Side-chain swaps in a nanobody against a Steinernema autophagy-related protein

The nanobody covers a patch of the target, an autophagy-related protein from Steinernema, where an exposed strand edge runs between helices. Hydrophobic side chains lie on both sides of the strand, with polar and positively charged ones at the rim. All structures and binding effects described here are computed, and none has been measured.

Target sequence: MLGPYPKRAMYKKSFQESRNFADRRVQFQRVQQSNPDKVPVIIERYAGETALPEMDSCQFLVHADTTLSQLIYLVRVRLQLTPSQALMLYVNNAMVSSSTTIRRVQRDFANEDGFVYITYASQSAFG

Starting nanobody, numbered sequentially rather than by an antibody scheme: QVQLQESGGGLVQPGGSLRLSCAASGSSIINYDMGWYRQAPGKQREQVATISSGGSTKYADSVKGRFTISRDNAKNTVYLQMNSLKPEDTAVYYCNAVRYVGPWMDLGSWGQGTQVTVSS

Co-folded model of the target and the binder:
Amino acid sequence: MLGPYPKRAMYKKSFQESRNFADRRVQFQRVQQSNPDKVPVIIERYAGETALPEMDSCQFLVHADTTLSQLIYLVRVRLQLTPSQALMLYVNNAMVSSSTTIRRVQRDFANEDGFVYITYASQSAFG
Amino acid sequence: QVQLQESGGGLVQPGGSLRLSCAASGSSIINYDMGWYRQAPGKQREQVATISSGGSTKYADSVKGRFTISRDNAKNTVYLQMNSLKPEDTAVYYCNAVRYVGPWMDLGSWGQGTQVTVSS
């Protein structure tokens, strides 16, 4: 009677938790080399979030000239959020100006492995 | 980066027709999956029709038989022919471009939208 259930993420490790540093660095180098005008970004739900859905993928390519305000819009659409549902993006657990481009985010906030890590939440999440 | 501009929206009576256009610039759409989505005030954006880079199409049940998506890669444009329009079709219509690179999803582009109003 019931169709297939959605994939469960209850025991899902984050991108960083599921991969050692060397593998992440190799992955970054390969994807960046193949996509020079894009920034590889890891976008994951805040672990304490209860109102927003989890995405089934965390690996995204974002054009370097995309601003954080534009990225918020792209994530809202992918999550199928209504206008009344709040969404906040955090880069390395901190708010960054919404006018900042992802190119600048990569320059200033990329992890040692090369990736930009972004967390989304429905309310203030980090402190 | 592919940039998208929708056009062709307007006011139309029930039973009427409109043809929406989505003109792309900045990159070729040849390797992109393209789609039309719509959003009425206060509602979620919903998929209306999609066309893969290979030409395969899919439609929402609410528009099957009335709407036709097509692509013209030479003109870098995607179309939505809307026939037998109903008041329920009133929404802002958005065009979208997406492609996948291995496990990576290119978050593509959205246009600014074009308003379609079907009023009796």

At the start, the binder's CDR3 loop lies along the strand, where M105 and L107 make backbone hydrogen bonds and W104 sits among hydrophobic target residues. From the binder's framework, R45 and W110 rest against target V77. Each variant is made from the baseline, the best design so far, and compared with it.

1. V101D swaps a CDR3 valine that rests against target L61. The variant ranks higher and becomes the baseline. D101 forms a salt bridge with target R30 and a hydrogen bond with target N35, which binder R99 now also reaches. An acid probably suits this polar, positive rim better than a hydrophobic group does.

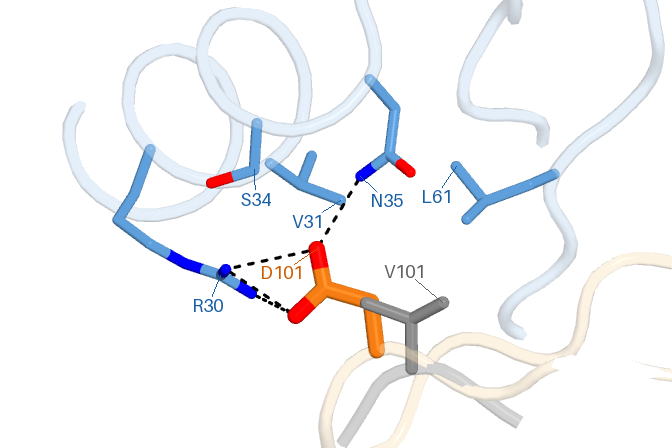
V101D, with the old side chain gray, the new one orange, and target R30, V31, S34, N35 and L61 blue. Here and below, any dashes link polar atoms that lie close in one sampled model; the text follows the consensus of the predictions, so the two can differ.

2. W104L and D106Y come together in CDR3. W104 nestles among target V31, P40, I42, Q59, F60, L61 and F115, while D106 forms a salt bridge with target K38. Computed binding goes down sharply, and the baseline stands. The variant cannot be placed reliably on the target. Lost ring packing, lost charge or both may be responsible.

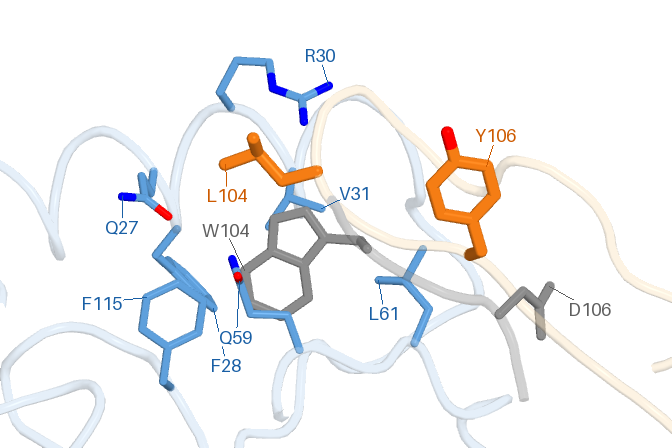
W104L and D106Y laid onto the earlier design's pose, near target V31, Q59, L61 and F115.

3. D106E lengthens the acid that pairs with target K38. The swap is predicted to boost binding and is carried forward. E106 lies against K38, but the salt bridge is no longer seen, so the contacts do not readily explain the gain. The longer chain may fit more comfortably while keeping negative charge near the lysine.

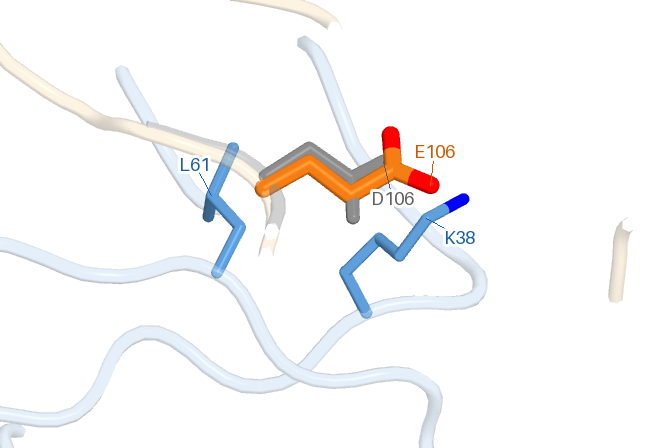
D106E beside target K38 and L61.

4. D101R reverses the charge of the residue that bonds with target R30 and N35. This variant scores far below the baseline and is dropped. R101 keeps a hydrogen bond to N35 and touches target L61, but the salt bridge is gone and framework contacts shift. Repulsion from R30 is a likely cause.

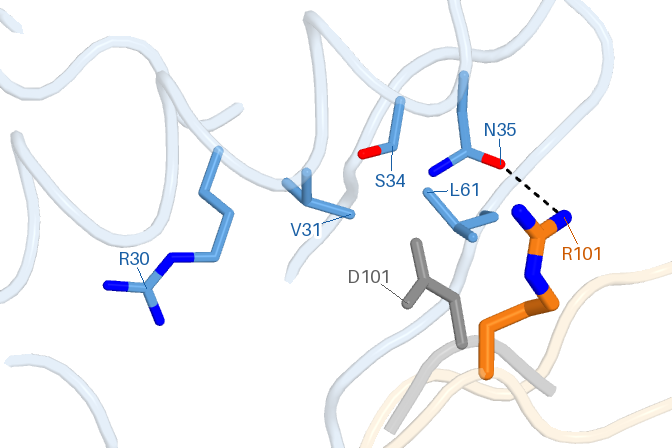
D101R with target R30, N35 and L61.

5. D101Q replaces the same aspartate with a neutral amide, while L107F enlarges a CDR3 leucine that touches target F60 and L74. The pair ranks lower, and neither swap is kept. Q101 bonds to target N35 and touches L61, without the R30 salt bridge. F107 retains the backbone bond to target L61 and adds contacts with I43, V62 and L71. The lost charge may outweigh the extra packing, though the two effects cannot be separated.

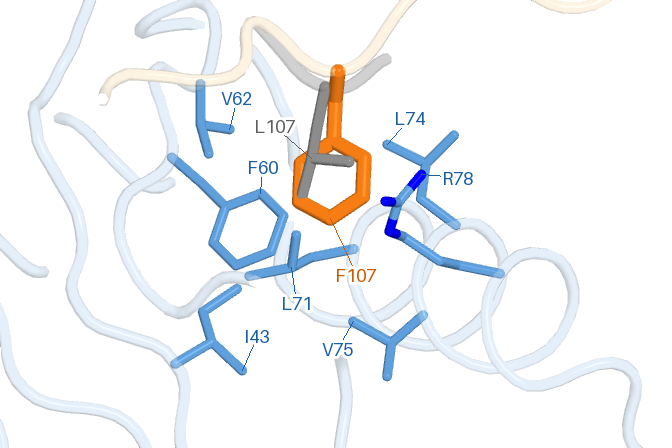
L107F among target I43, F60, V62, L71 and L74.

6. D33N alters a CDR1 residue with no lasting target contact, and G108N adds a side chain where CDR3 grazes target L74. Computed binding goes up, so both swaps enter the baseline. Neither asparagine gains a contact, although binder W110 now leans on target Y73. The benefit may be indirect and cannot be assigned to either swap.

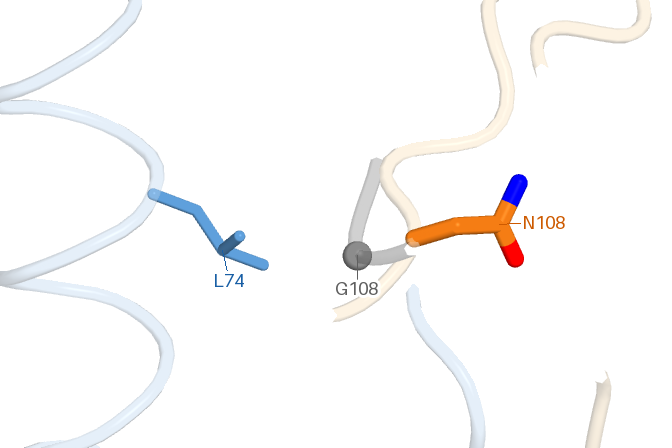
G108N next to target L74.

7. P103Y replaces a CDR3 proline lying against target Q59. The variant ranks far lower, and proline stays. Y103 makes a backbone hydrogen bond to Q59, but binder D101 loses its salt bridge to target R30, and binder R99 and R45 lose hydrogen bonds. Proline's rigid ring probably holds the loop in a shape that supports those contacts.

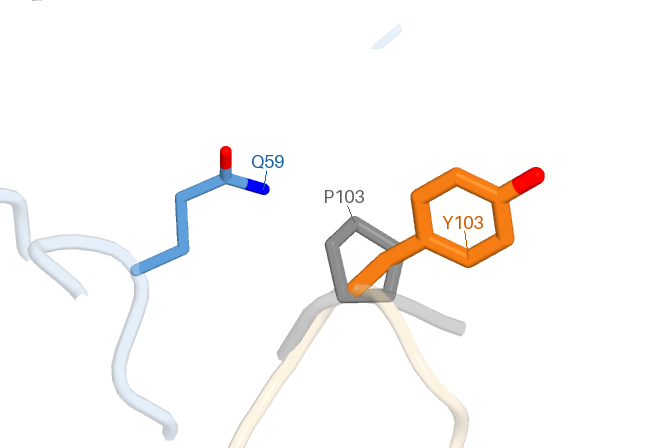
P103Y beside target Q59.

8. W104S puts a small polar residue in place of the tryptophan lodged among target V31, P40, L61 and their neighbors. It is predicted to diminish binding greatly and is set aside. No dependable bound arrangement emerges. Serine cannot fill the space the indole ring leaves, which suggests that W104 anchors the loop.

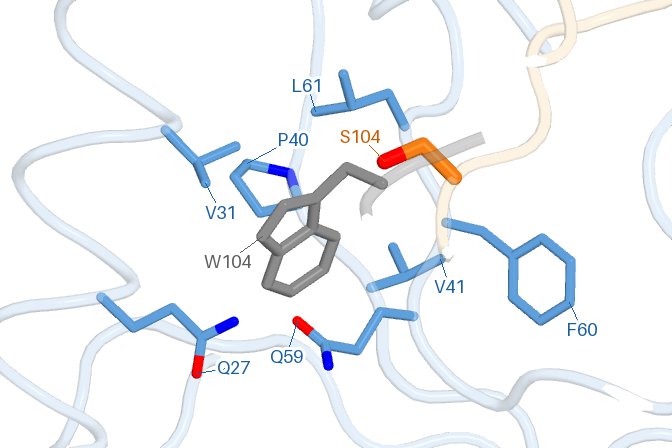
W104S amid target V31, P40, Q59, F60 and L61.

9. E106N trades the glutamate resting on target K38 for a shorter, neutral amide. The result falls far below the baseline, which keeps E106. N106 still touches K38, and binder N108 gains hydrogen bonds to target H63 and T66, but binder R99 lets go of target N35 and binder W110 of target Y73. Since asparagine is about the size of the original aspartate, the missing charge is the likelier cause.

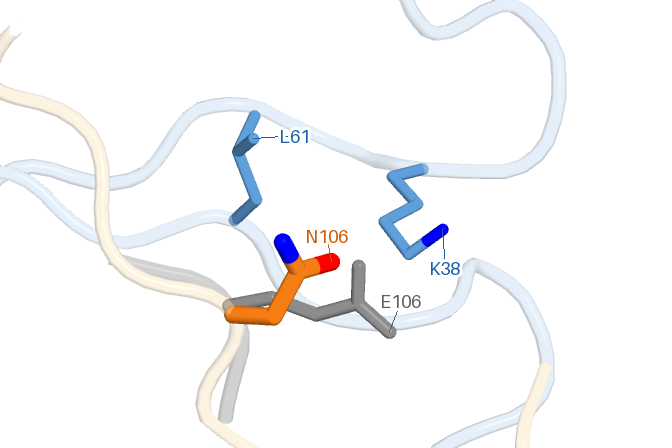
E106N with target K38 and L61.

10. W104L and M105V change adjacent residues. W104 occupies the hydrophobic pocket, while M105 touches target F60 and R78 and pairs its backbone with target Q59 and L61. Computed binding drops steeply, and both swaps are discarded. The binder's position becomes uncertain. Smaller side chains probably leave gaps along the strand, but each swap's share is unknown.

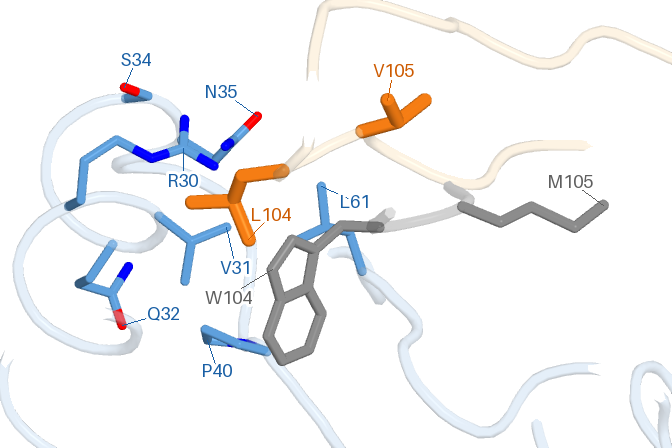
W104L and M105V overlaid on the earlier design's pose, near target V31, P40 and L61.

11. D101A trims away the carboxylate that engages target R30 and N35. The variant scores below the baseline and is not kept. A101 only brushes target L61, and binder R99 also loses its bond to N35. Together with the other swaps here, this points to a preference for negative charge.

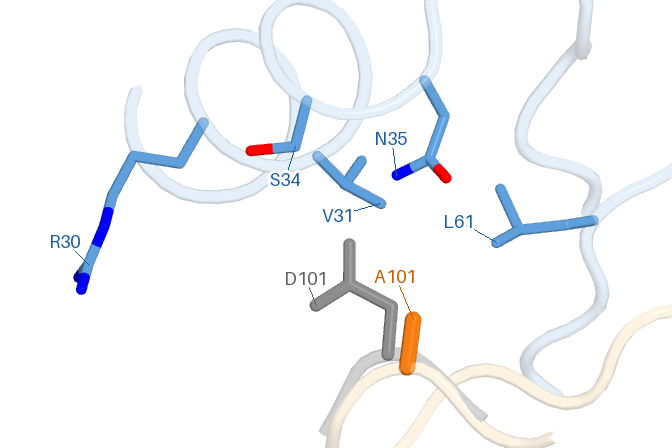
D101A near target R30, N35 and L61.

12. M105P swaps the methionine whose backbone bonds with target Q59 and L61. It ranks much lower, leaving the baseline unchanged, and yields no trustworthy model of the complex. Proline has no backbone amide hydrogen to donate, so it probably breaks the pairing with the target strand.

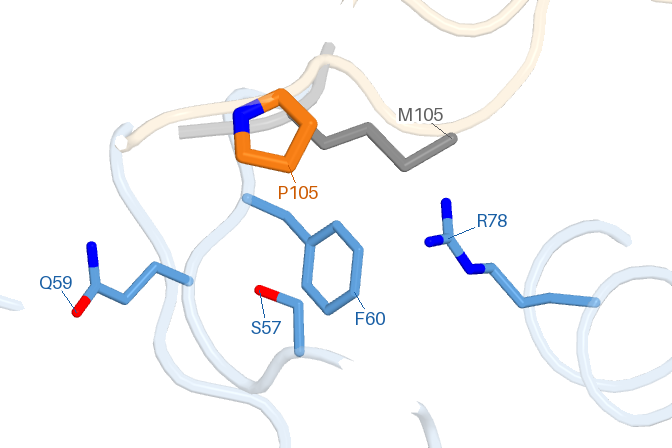
M105P with target S57, Q59, F60 and R78.

13. E106P places proline where glutamate meets target K38. The swap is predicted to diminish binding severely and is rejected. The binder finds no well-defined placement. Besides removing the charge, proline may distort the backbone between binder M105 and L107, both of which pair with the strand.

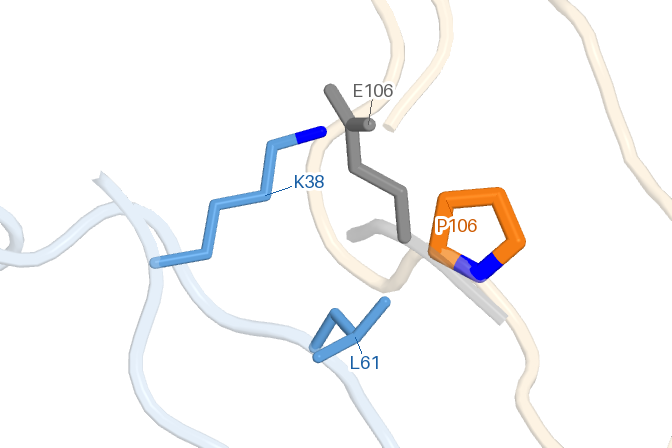
E106P alongside target K38 and L61.

14. S109G removes a CDR3 side chain that only skims target L74. The variant ranks about level with the baseline, so serine is retained. Glycine makes the same faint contact, suggesting that this side chain contributes little.

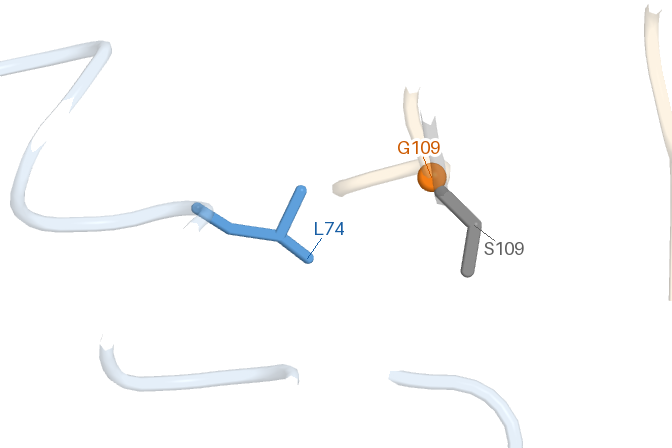
S109G near target L74.

15. N108H introduces a ring at another position in light contact with target L74. Computed binding goes down, and N108 remains. Histidine touches L74 just as lightly, so the contacts leave the loss unexplained.

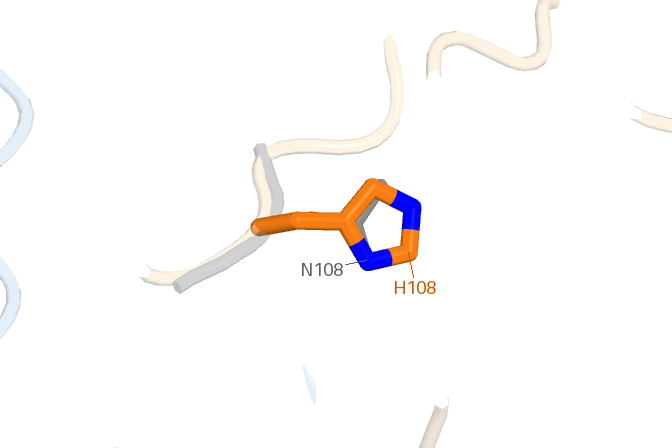
N108H, with no target residue close enough to be drawn.

16. R99Y and L107F bring aromatic rings into CDR3. R99 hydrogen-bonds to target N35 and sits near the like charge of target K38, while L107 touches target F60 and pairs with the L61 backbone. The variant scores far below the baseline and is dropped. Y99 keeps the N35 bond, and F107 reaches further target residues, including I43, L71 and V75. However, its backbone bond to L61 disappears, as do some framework contacts. The rings may push the loop out of position, though neither can be blamed alone.

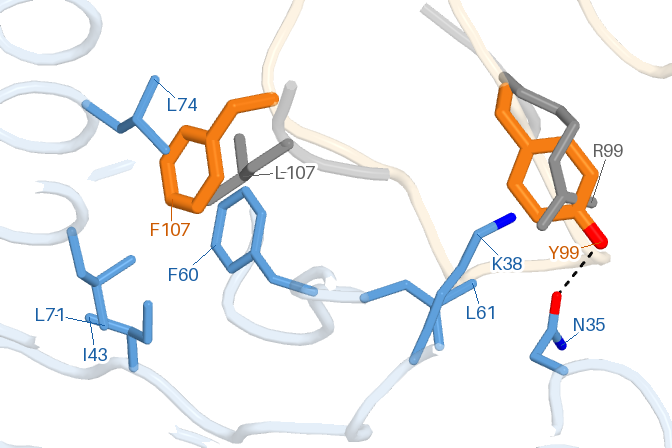
R99Y and L107F with target N35, K38, I43, F60, L61 and L74.

17. R99I gives a hydrophobic side chain to the position that bonds with target N35 and lies near target K38. It ranks lower, so arginine stays. I99 has no persistent contact with the target. Losing the hydrogen bond appears to cost more than any relief of charge repulsion returns.

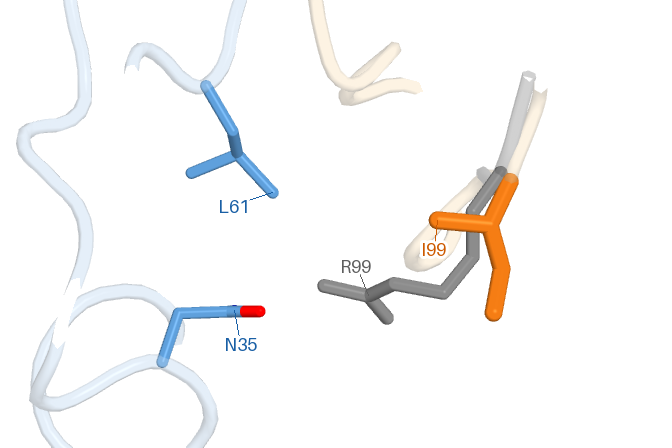
R99I beside target N35 and L61.

The best design overall is variant 6, which carries D33N, V101D, D106E and G108N. It ranks far higher than the start, and its interface is predicted with confidence.

Final nanobody: QVQLQESGGGLVQPGGSLRLSCAASGSSIINYNMGWYRQAPGKQREQVATISSGGSTKYADSVKGRFTISRDNAKNTVYLQMNSLKPEDTAVYYCNAVRYDGPWMELNSWGQGTQVTVSS

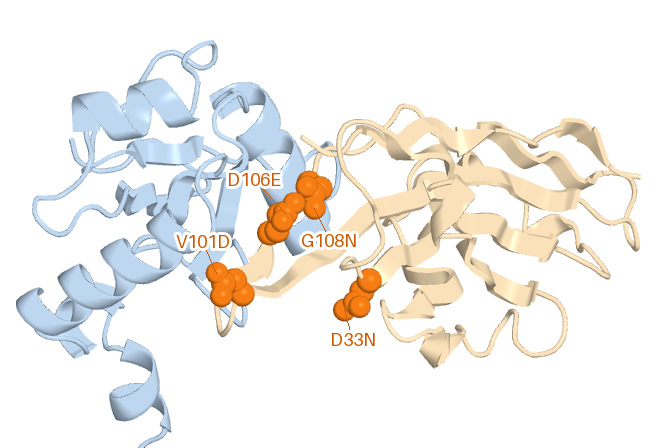
The whole final complex, with the target pale blue, the binder pale orange, and side chains that differ from the start as orange spheres.

Against this target, the predictions favor a CDR3 that pairs with the strand at target Q59 and L61 through the backbone of binder M105 and L107, with tryptophan at 104 filling the hydrophobic pocket and proline at 103 beside it. At the rim they favor acids: aspartate at binder position 101 for target R30 and N35, and glutamate at binder position 106 for target K38. Binder R99 adds a hydrogen bond to target N35, and framework R45 and W110 cover target Y73 and V77. Asparagines at binder positions 33 and 108 are favored as a pair, while 109 accepts serine or glycine.

The predictions argue against shrinking binder W104, removing the negative charge at 101 or 106, and putting proline at 105 or 106. Extra contacts are not enough in themselves: both variants with phenylalanine at 107 touch more of the target at that position, yet rank lower, each alongside a second swap and the loss of a salt bridge or backbone bond.